# Fitting a helical minibinder to a Knr4/Smi1-like domain

The starting design was a 64-residue minibinder that laid two helices against its target, a Knr4/Smi1-like domain-containing protein from Capnocytophaga. The structures and binding outcomes described here are all predictions, with no experimental measurements behind them.

Target sequence: MNTHFLKEIENKLNITFPESYKKLMSEFESFCVLEYREKEIDIRNINRLSSSIDTKSGLQEWQYLQQWTQDNTHKQPKPELVKRNDSSETLPRERVANGFLFADGSDGVRLYFDIQDNMSVWEYWLDEGSVGKIANSFDELLSKSEIVEQE

Starting binder: QLPLTFEEELSLAEVERLRAMLEEIAAQPATAGTEERYERVLRVYERKRDRFEKAVAKRQARAQ

Predicted starting complex, target first:
Amino acid sequence: MNTHFLKEIENKLNITFPESYKKLMSEFESFCVLEYREKEIDIRNINRLSSSIDTKSGLQEWQYLQQWTQDNTHKQPKPELVKRNDSSETLPRERVANGFLFADGSDGVRLYFDIQDNMSVWEYWLDEGSVGKIANSFDELLSKSEIVEQE
Amino acid sequence: QLPLTFEEELSLAEVERLRAMLEEIAAQPATAGTEERYERVLRVYERKRDRFEKAVAKRQARAQ
């Protein structure tokens, strides 16, 4: 069981991960695939979360949205607001950037915990640059999912 | 043609790790347990490989 990394993040950010997430992360090492509303979600393992995102930033893969919202290769000025795909509202870019990325969905979708919204589960659509809330908690996400592959 | 992005490099490394896992399982004595594990890992390997290839192809198509 290799949960020391998550505890380090809890201390660093002064947060508490959902207990169901910590339990799930203790139950696999290589892969965990959920099926949620007929779509597959790949929960990132500890190796992936802790991997460096590049050689310069000092960021790890769980901080991916911090780098992605600052993408300098194709977009010059970064909007201070991020569009929602589930309402007419927007979110501050910083709130999205500080999200904890924990999983990958299909078609360039990333799943993250929104720390400012009590670790609710959100999706970031990389191609659209938009976000949406898909579950109020990791418990809700799990209750509506099936674990289809786990190792 | 285009070099991989950092995320694509990590995704490729994950695909290669799964392939290495398949090779490790295949080197063990064949039992119902190792064969079931092999099939499970193979399904995930193929899915991640296909996602990786699709993502790279999509990015390359956009760059032309």

On binder helix 1, Phe6 and Leu10 rested on target loops, while Glu7 paired with the target's Arg44 and Arg110. Helix 2 presented arginines and lysines to the target's Glu40, Asp42, Asp127, Glu149 and Glu151. Both helices touched the target's Phe31. Each variant was made from the best design so far and compared with it.

## 1. Ser11Asp

Binding to the target under Ser11Asp was predicted to improve. Ser11, on helix 1, had only grazed the target's Arg48, whereas aspartate formed a salt bridge with it, probably a better use of that positive neighbor. The binder's Glu14 lost its own bridge to that arginine, and its Arg17 gained a hydrogen bond to the target's Ser30. Asp11 was carried forward.

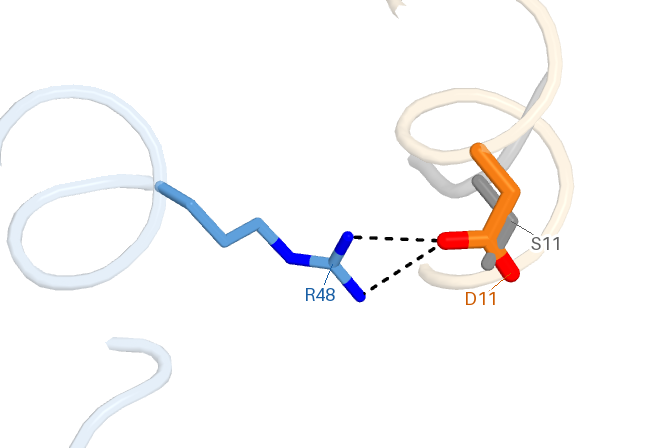
Ser11Asp beside the target's Arg48, with the old side chain in gray, the new one in orange and target residues in blue. These views use one predicted model apiece and draw its polar contacts as dashes; the text follows the consensus of the predictions, so the two can differ.

## 2. Leu18Gln/Arg37Tyr/Arg43Tyr

When Leu18Gln/Arg37Tyr/Arg43Tyr was introduced, the modelled complex was far weaker, with no reliable placement for the binder. Leu18 had packed against the target's Phe31, and the arginines had paired with the target's Glu151 and Glu149. A hydrophobic contact and two positive charges changed together, so no single replacement could be blamed.

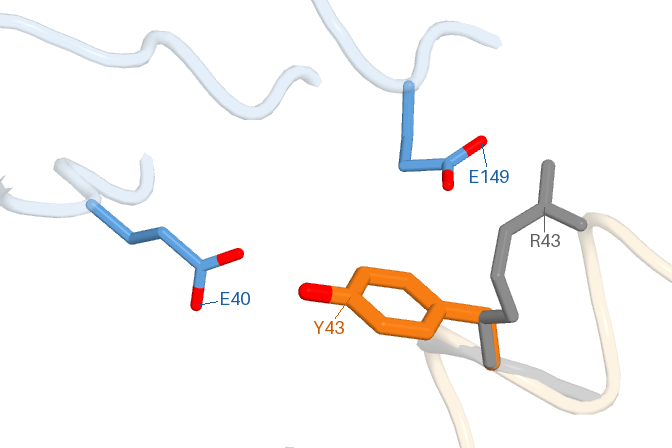
Arg43Tyr near the target's Glu40 and Glu149, with the variant overlaid on the earlier design's pose.

## 3. Arg40Glu

Put simply, Arg40Glu was predicted to make this binder stick much less tightly. Arg40, on helix 2, had lain against the target's Phe31 and bridged to its Glu151. The variant had no trustworthy pose, plausibly because reversing the charge turned attraction into repulsion.

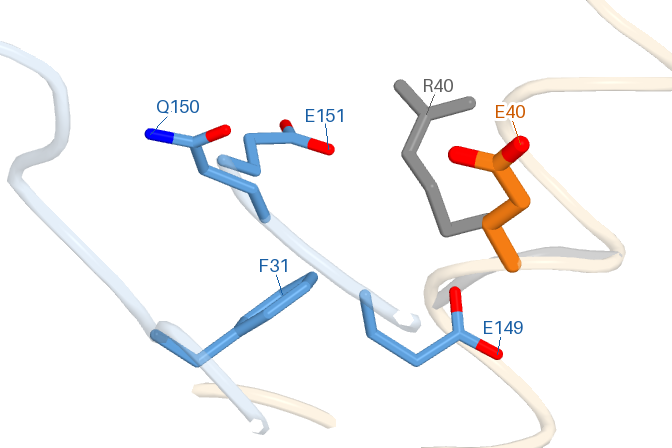
Arg40Glu overlaid on the earlier design's pose, beside the target's Phe31, Glu149, Gln150 and Glu151.

## 4. Arg40Phe

In the Arg40Phe variant, the binder's computed hold was much weaker, and its position was again uncertain. An aromatic ring could in principle pack against the target's Phe31, but could not reproduce the salt bridge to its Glu151. Merely avoiding a negative charge seemed insufficient here.

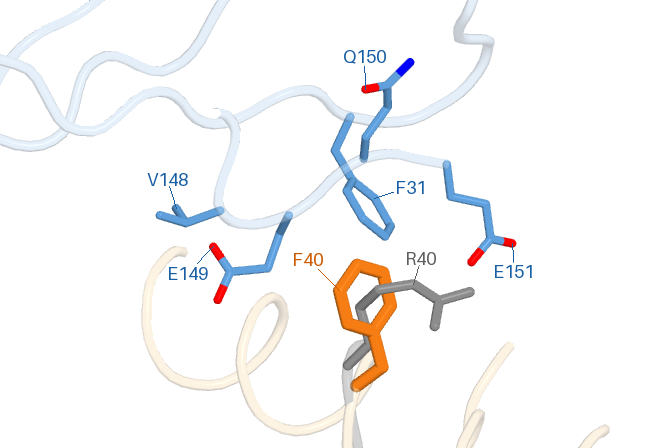
Arg40Phe with the target's Phe31 and the stretch from Val148 to Glu151.

## 5. Arg37Phe

Predicted binding under Arg37Phe was impaired. On helix 2, Arg37 had both packed against the target's Glu151 and formed a salt bridge with it. Phenylalanine kept only the packing, which suggested that the charge contributed to this contact.

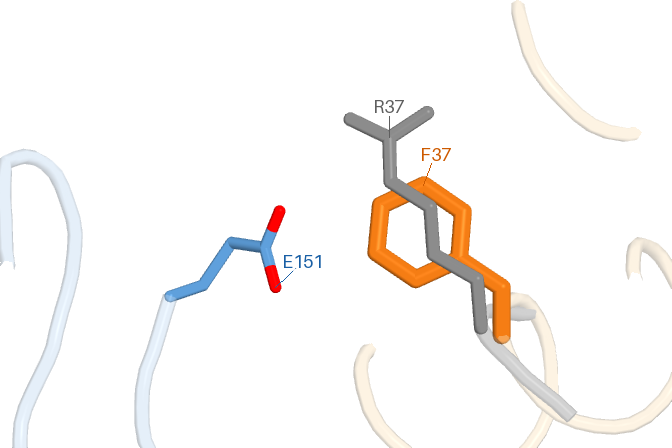
Arg37Phe next to the target's Glu151.

## 6. Arg17Asn/Val41Leu/Arg51His

With Arg17Asn/Val41Leu/Arg51His, the complex was expected to be far weaker. Asn17 lost the hydrogen bond to the target's Ser30, and His51 lost the salt bridge to its Asp42. Leu41 still touched the target's Phe31, and the binder's Glu14 regained its bridge to the target's Arg48. The lost polar contacts were plausible causes, though neither was tested alone.

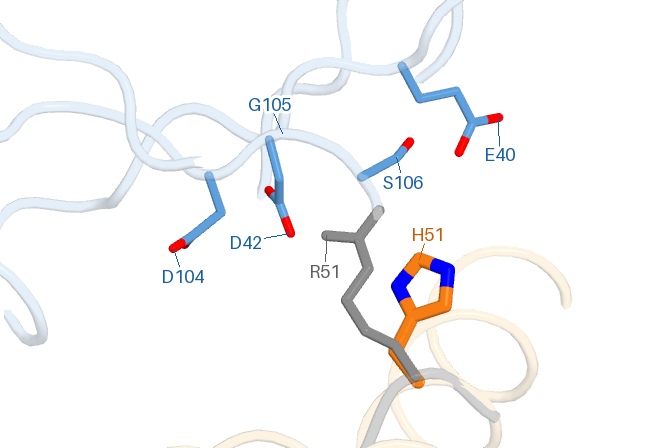
Arg51His near the target's Glu40, Asp42, Asp104, Gly105 and Ser106.

## 7. Glu14Leu

Glu14Leu made the binder stick less tightly in the prediction. Both side chains at this helix 1 position only brushed the target's Ser30, so leucine gained little packing. The binder's Arg17 lost its hydrogen bond to that serine, while its Arg40 gained one to the backbone of the target's Gln150. The cost may have been indirect.

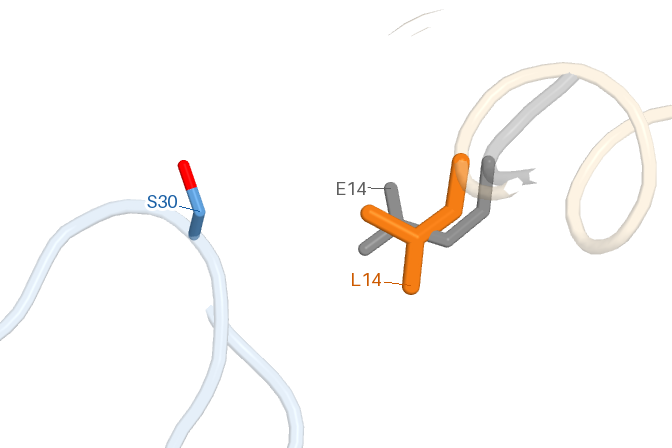
Glu14Leu near the target's Ser30.

## 8. Phe6Val/Leu10Phe/Arg47Gln

In the Phe6Val/Leu10Phe/Arg47Gln variant, the predicted hold was much weaker. Val6 kept the target's Ile53 and Asp54 but lost its Ser52, and Phe10 kept the target's Arg48 and Ser51 but lost its Glu61. Neutral Gln47 packed and hydrogen-bonded with the target's Glu40, giving up salt bridges to its Glu40 and Asp42 and packing on its Val33. Small gains at the binder's Arg40 and Arg51 apparently could not compensate.

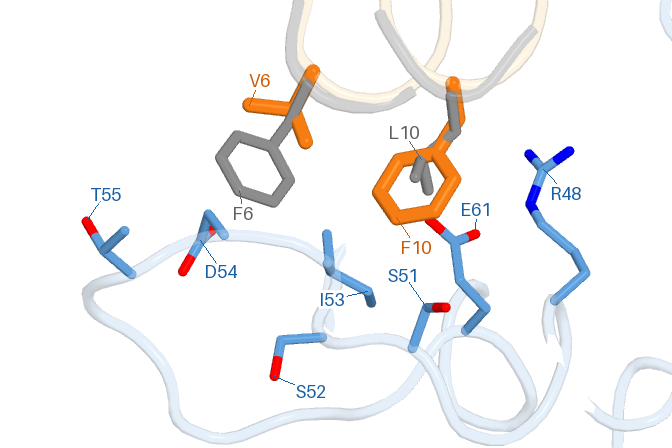
Leu10Phe and Phe6Val against the target's Arg48, Ser51 to Thr55 and Glu61.

## 9. Lys54His

Computed binding under Lys54His was essentially preserved. Lys54, on helix 2, had bridged to the target's Asp107, while histidine made no lasting contact. That bridge seemed to contribute little, as is common for solvent-exposed charge pairs. With no gain, Lys54 stayed.

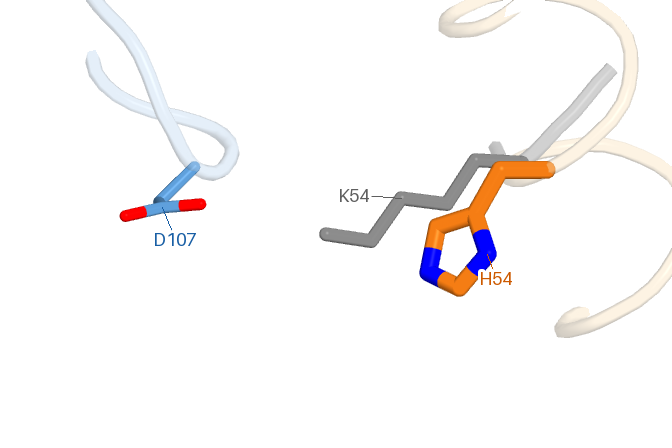
Lys54His near the target's Asp107.

## 10. Phe6His/Arg51Lys/Arg62Ala

When Phe6His/Arg51Lys/Arg62Ala was introduced, the modelled complex was tighter. His6 still packed on the target's Ile53 and Asp54, and its polar ring hydrogen-bonded to the backbone of the target's Ser52. Lys51 kept the bridge to the target's Asp42 and added a hydrogen bond to its Gly105 backbone. Ala62 gave up a bridge to the target's Asp127, while the binder's Arg40 reached the target's Gln150 backbone.

The new backbone hydrogen bonds may have helped, but the credit belonged to the group. All three replacements were carried forward.

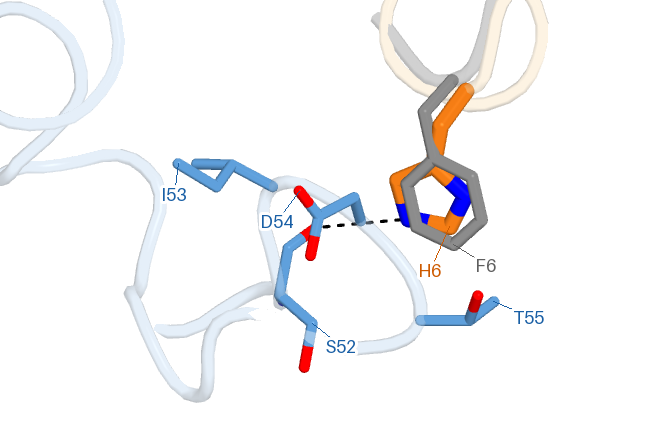
Phe6His against the target's Ser52, Ile53, Asp54 and Thr55.

## 11. Leu10Lys/Leu18Ser/Arg47Lys

Put simply, Leu10Lys/Leu18Ser/Arg47Lys was expected to make the binder stick far less tightly. No dependable pose emerged. Leu10 had packed beside the target's Arg48, where lysine might be repelled, and Leu18 had covered the target's Phe31, which serine would do poorly. Lys47 at least kept the charge that had paired with the target's Glu40 and Asp42. The effects could not be separated.

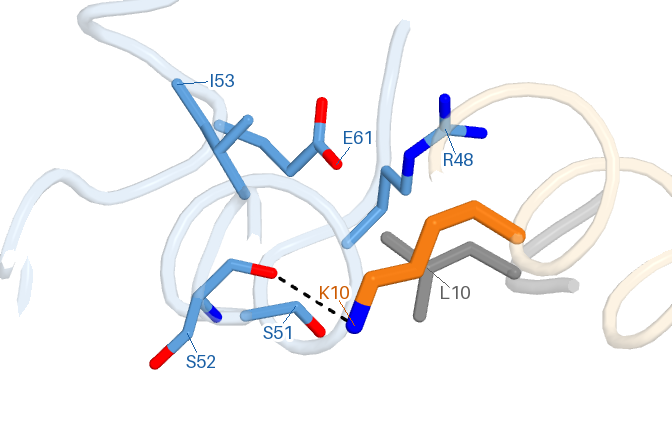
Leu10Lys with the target's Arg48, Ser51, Ser52, Ile53 and Glu61.

## 12. Lys48Leu

In the Lys48Leu variant, the binder's predicted hold was stronger. Old and new side chains alike made only glancing contact with the target's Asp42, and the binder's Arg47 lost its bridge to the target's Glu40. The contacts did not explain the gain, although leucine might have stabilized helix 2. Leu48 joined the best design so far.

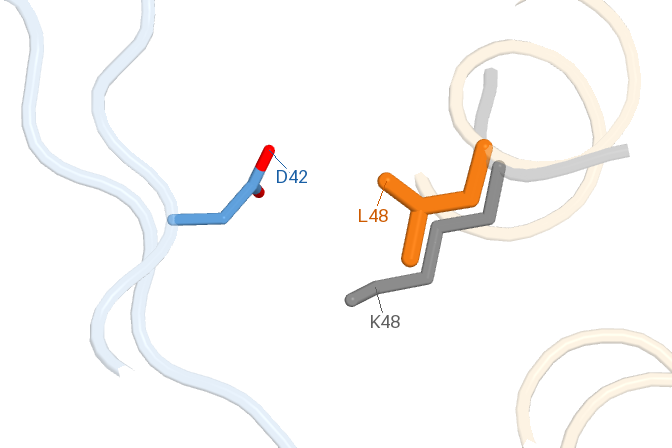
Lys48Leu near the target's Asp42.

## 13. Arg40Gln

Binding under Arg40Gln was predicted to be severely impaired. Glutamine packed on the target's Phe31 and Glu149 and hydrogen-bonded to its Gln150 backbone. However, the bridge to the target's Glu151 vanished, as did the binder's Arg37 packing on that residue. Together with the glutamate and phenylalanine results, this pointed to a need for positive charge at position 40.

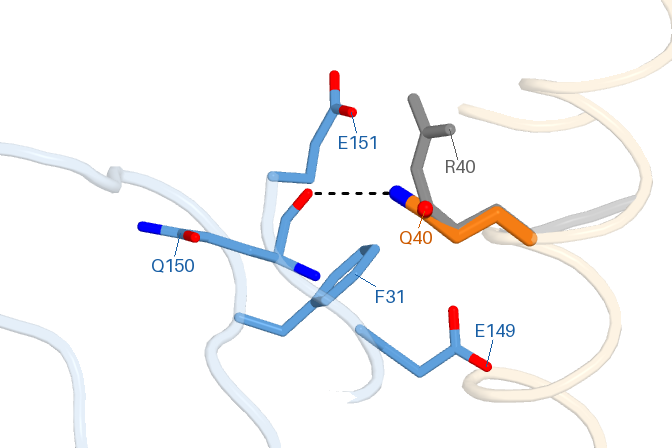
Arg40Gln among the target's Phe31, Glu149, Gln150 and Glu151.

## 14. His6Phe/Arg19Gly/Gln28Met

With His6Phe/Arg19Gly/Gln28Met, the computed complex was far weaker and its pose unresolved. Phenylalanine could not make histidine's hydrogen bond to the target's Ser52 backbone, but earlier designs had docked with Phe6. Neither Arg19 in helix 1 nor Gln28 in the binder's loop had consistently touched the target. Glycine may have destabilized the helix, though this was not isolated.

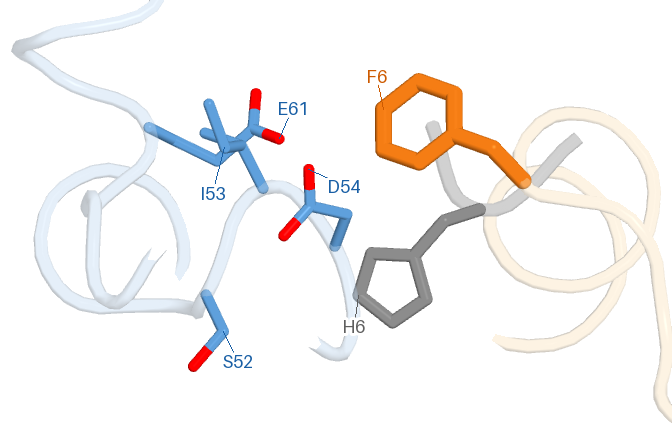
His6Phe overlaid on the earlier design's pose, near the target's Ser52, Ile53, Asp54 and Glu61.

## 15. Arg47Lys

Arg47Lys was predicted to make the binder stick less tightly. Arginine had packed on the target's Glu40 and bridged to its Asp42, while lysine bridged to both but lost the packing. The broad, flat guanidinium group may have fitted this strand surface better, despite making fewer salt bridges.

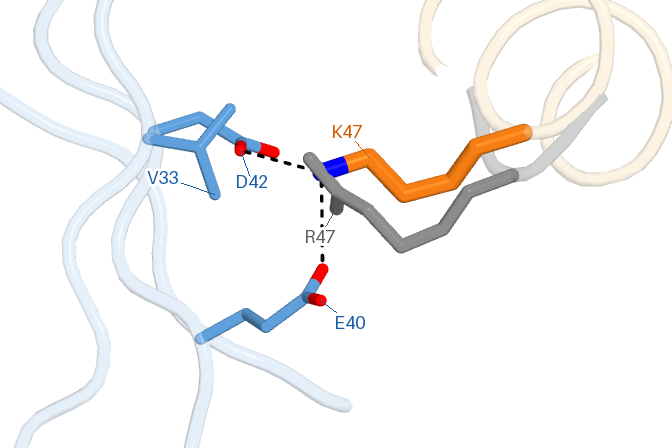
Arg47Lys beside the target's Val33, Glu40 and Asp42.

## 16. Arg43Glu

In the Arg43Glu variant, the modelled hold was much weaker. A salt bridge from helix 2 to the target's Glu149 gave way to two negative charges close together. Lost attraction and added repulsion probably both contributed.

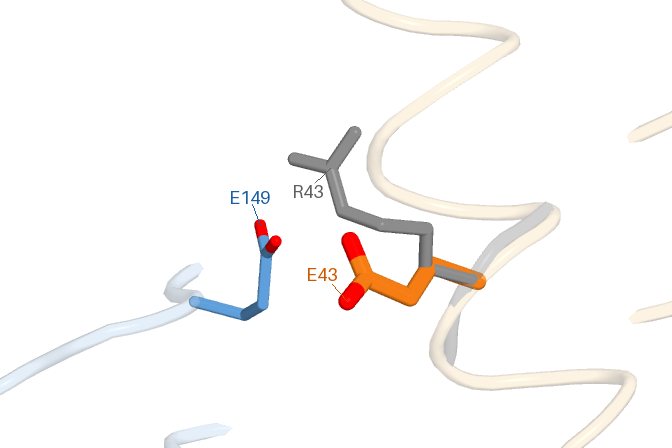
Arg43Glu facing the target's Glu149.

## 17. Val41Ile

Predicted binding under Val41Ile was largely preserved. Isoleucine kept valine's packing on the target's Phe31 and also reached its Glu151, as did the binder's Met21. The site seemed to have room for another carbon, but the extra contact brought no clear benefit and Val41 stayed.

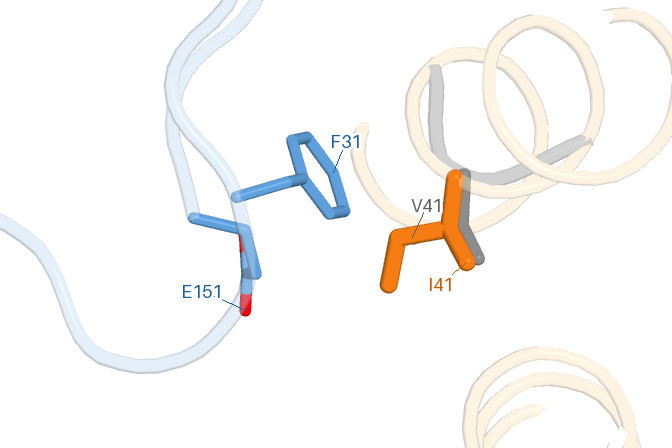
Val41Ile against the target's Phe31 and Glu151.

## 18. Asp11Thr/Arg17Tyr/Lys54Thr

When Asp11Thr/Arg17Tyr/Lys54Thr was introduced, the predicted complex was far weaker, with no convincing docked arrangement. Asp11 had bridged to the target's Arg48, and Arg17 had packed on the target's Ser30 and hydrogen-bonded to its side chain and backbone. Lys54 had no stable contact by this stage, making the two helix 1 replacements the likelier causes.

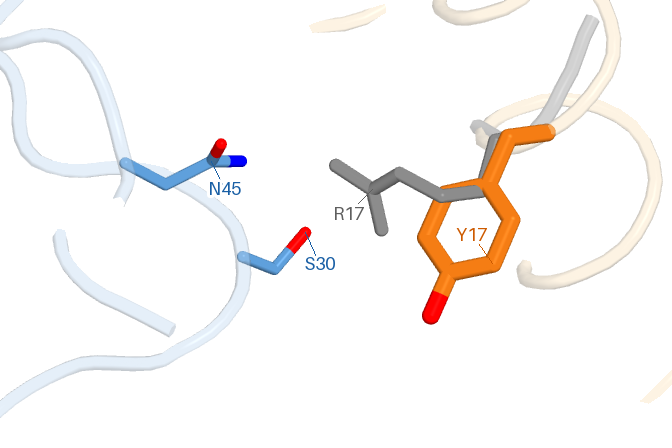
Arg17Tyr overlaid on the earlier design's pose, near the target's Ser30 and Asn45.

## 19. Leu10Ala

Put simply, Leu10Ala was expected to leave the binder sticking about as before. Alanine still touched the target's Arg48 but lost its Ser51 and Glu61, and the binder's His6 lost its hydrogen bond to the target's Ser52 backbone. Neither leucine's bulk nor that bond appeared essential. Lacking any gain, the replacement was not kept.

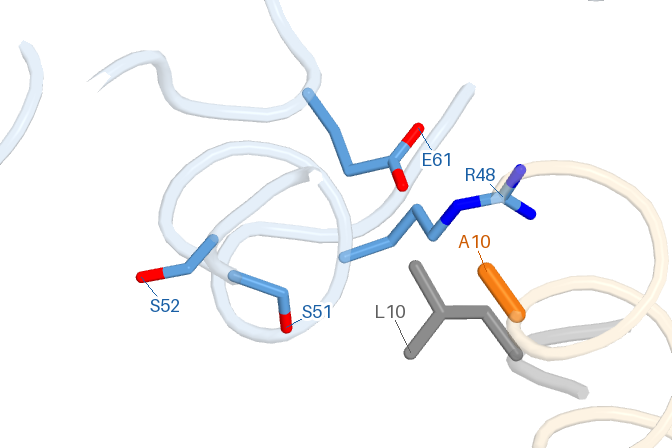
Leu10Ala with the target's Arg48, Ser51, Ser52 and Glu61.

## The resulting design

The best design overall was variant 12, which carried Phe6His/Ser11Asp/Lys48Leu/Arg51Lys/Arg62Ala. Its interface was modelled with confidence, and it was predicted to bind far better than the starting design.

Final binder: QLPLTHEEELDLAEVERLRAMLEEIAAQPATAGTEERYERVLRVYERLRDKFEKAVAKRQAAAQ

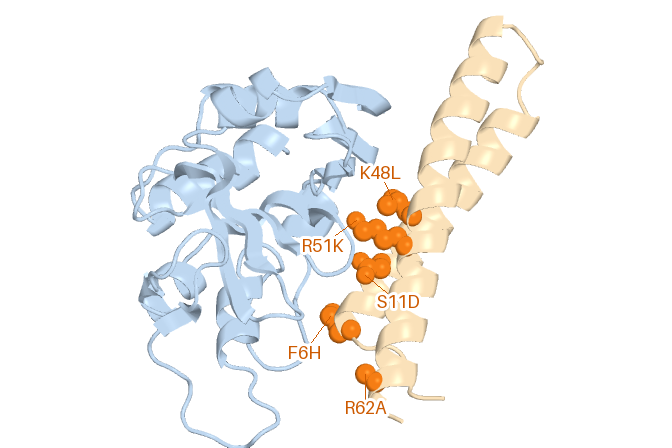
The whole final complex, with the target in pale blue, the binder in pale orange and side chains that differ from the start as orange spheres.

## What this target wants from a binder

Above all, the predictions favored positive charge along binder helix 2, with Arg37, Arg40 and Arg43 facing the target's Glu149 and Glu151. Near the target's Glu40 and Asp42, arginine outperformed lysine at binder position 47. Leucine was preferred to lysine at binder position 48, and the charges at 54 and 62 appeared dispensable.

On helix 1, the predictions favored Asp11 opposite the target's Arg48, and glutamate over leucine at position 14. His6 and, on helix 2, Lys51 bonded to the target's backbone, though their benefit was seen only together with Ala62. Position 10 tolerated leucine or alanine.

The binder's Leu18, Val41 and Val44 gave hydrophobic cover to the target's Phe31, with isoleucine acceptable at 41. The binder's Arg17 held the target's Ser30 but, like Leu18, was replaced only in combinations. The binder's Val44 was never varied, nor were its Glu7, paired with the target's Arg44, Arg48 and Arg110, and its Lys58, paired with the target's Asp127.

The predictions argued most clearly against neutralizing binder positions 37 or 40 and against acidic side chains at 40 or 43. Added contacts alone did not reliably mean tighter predicted binding.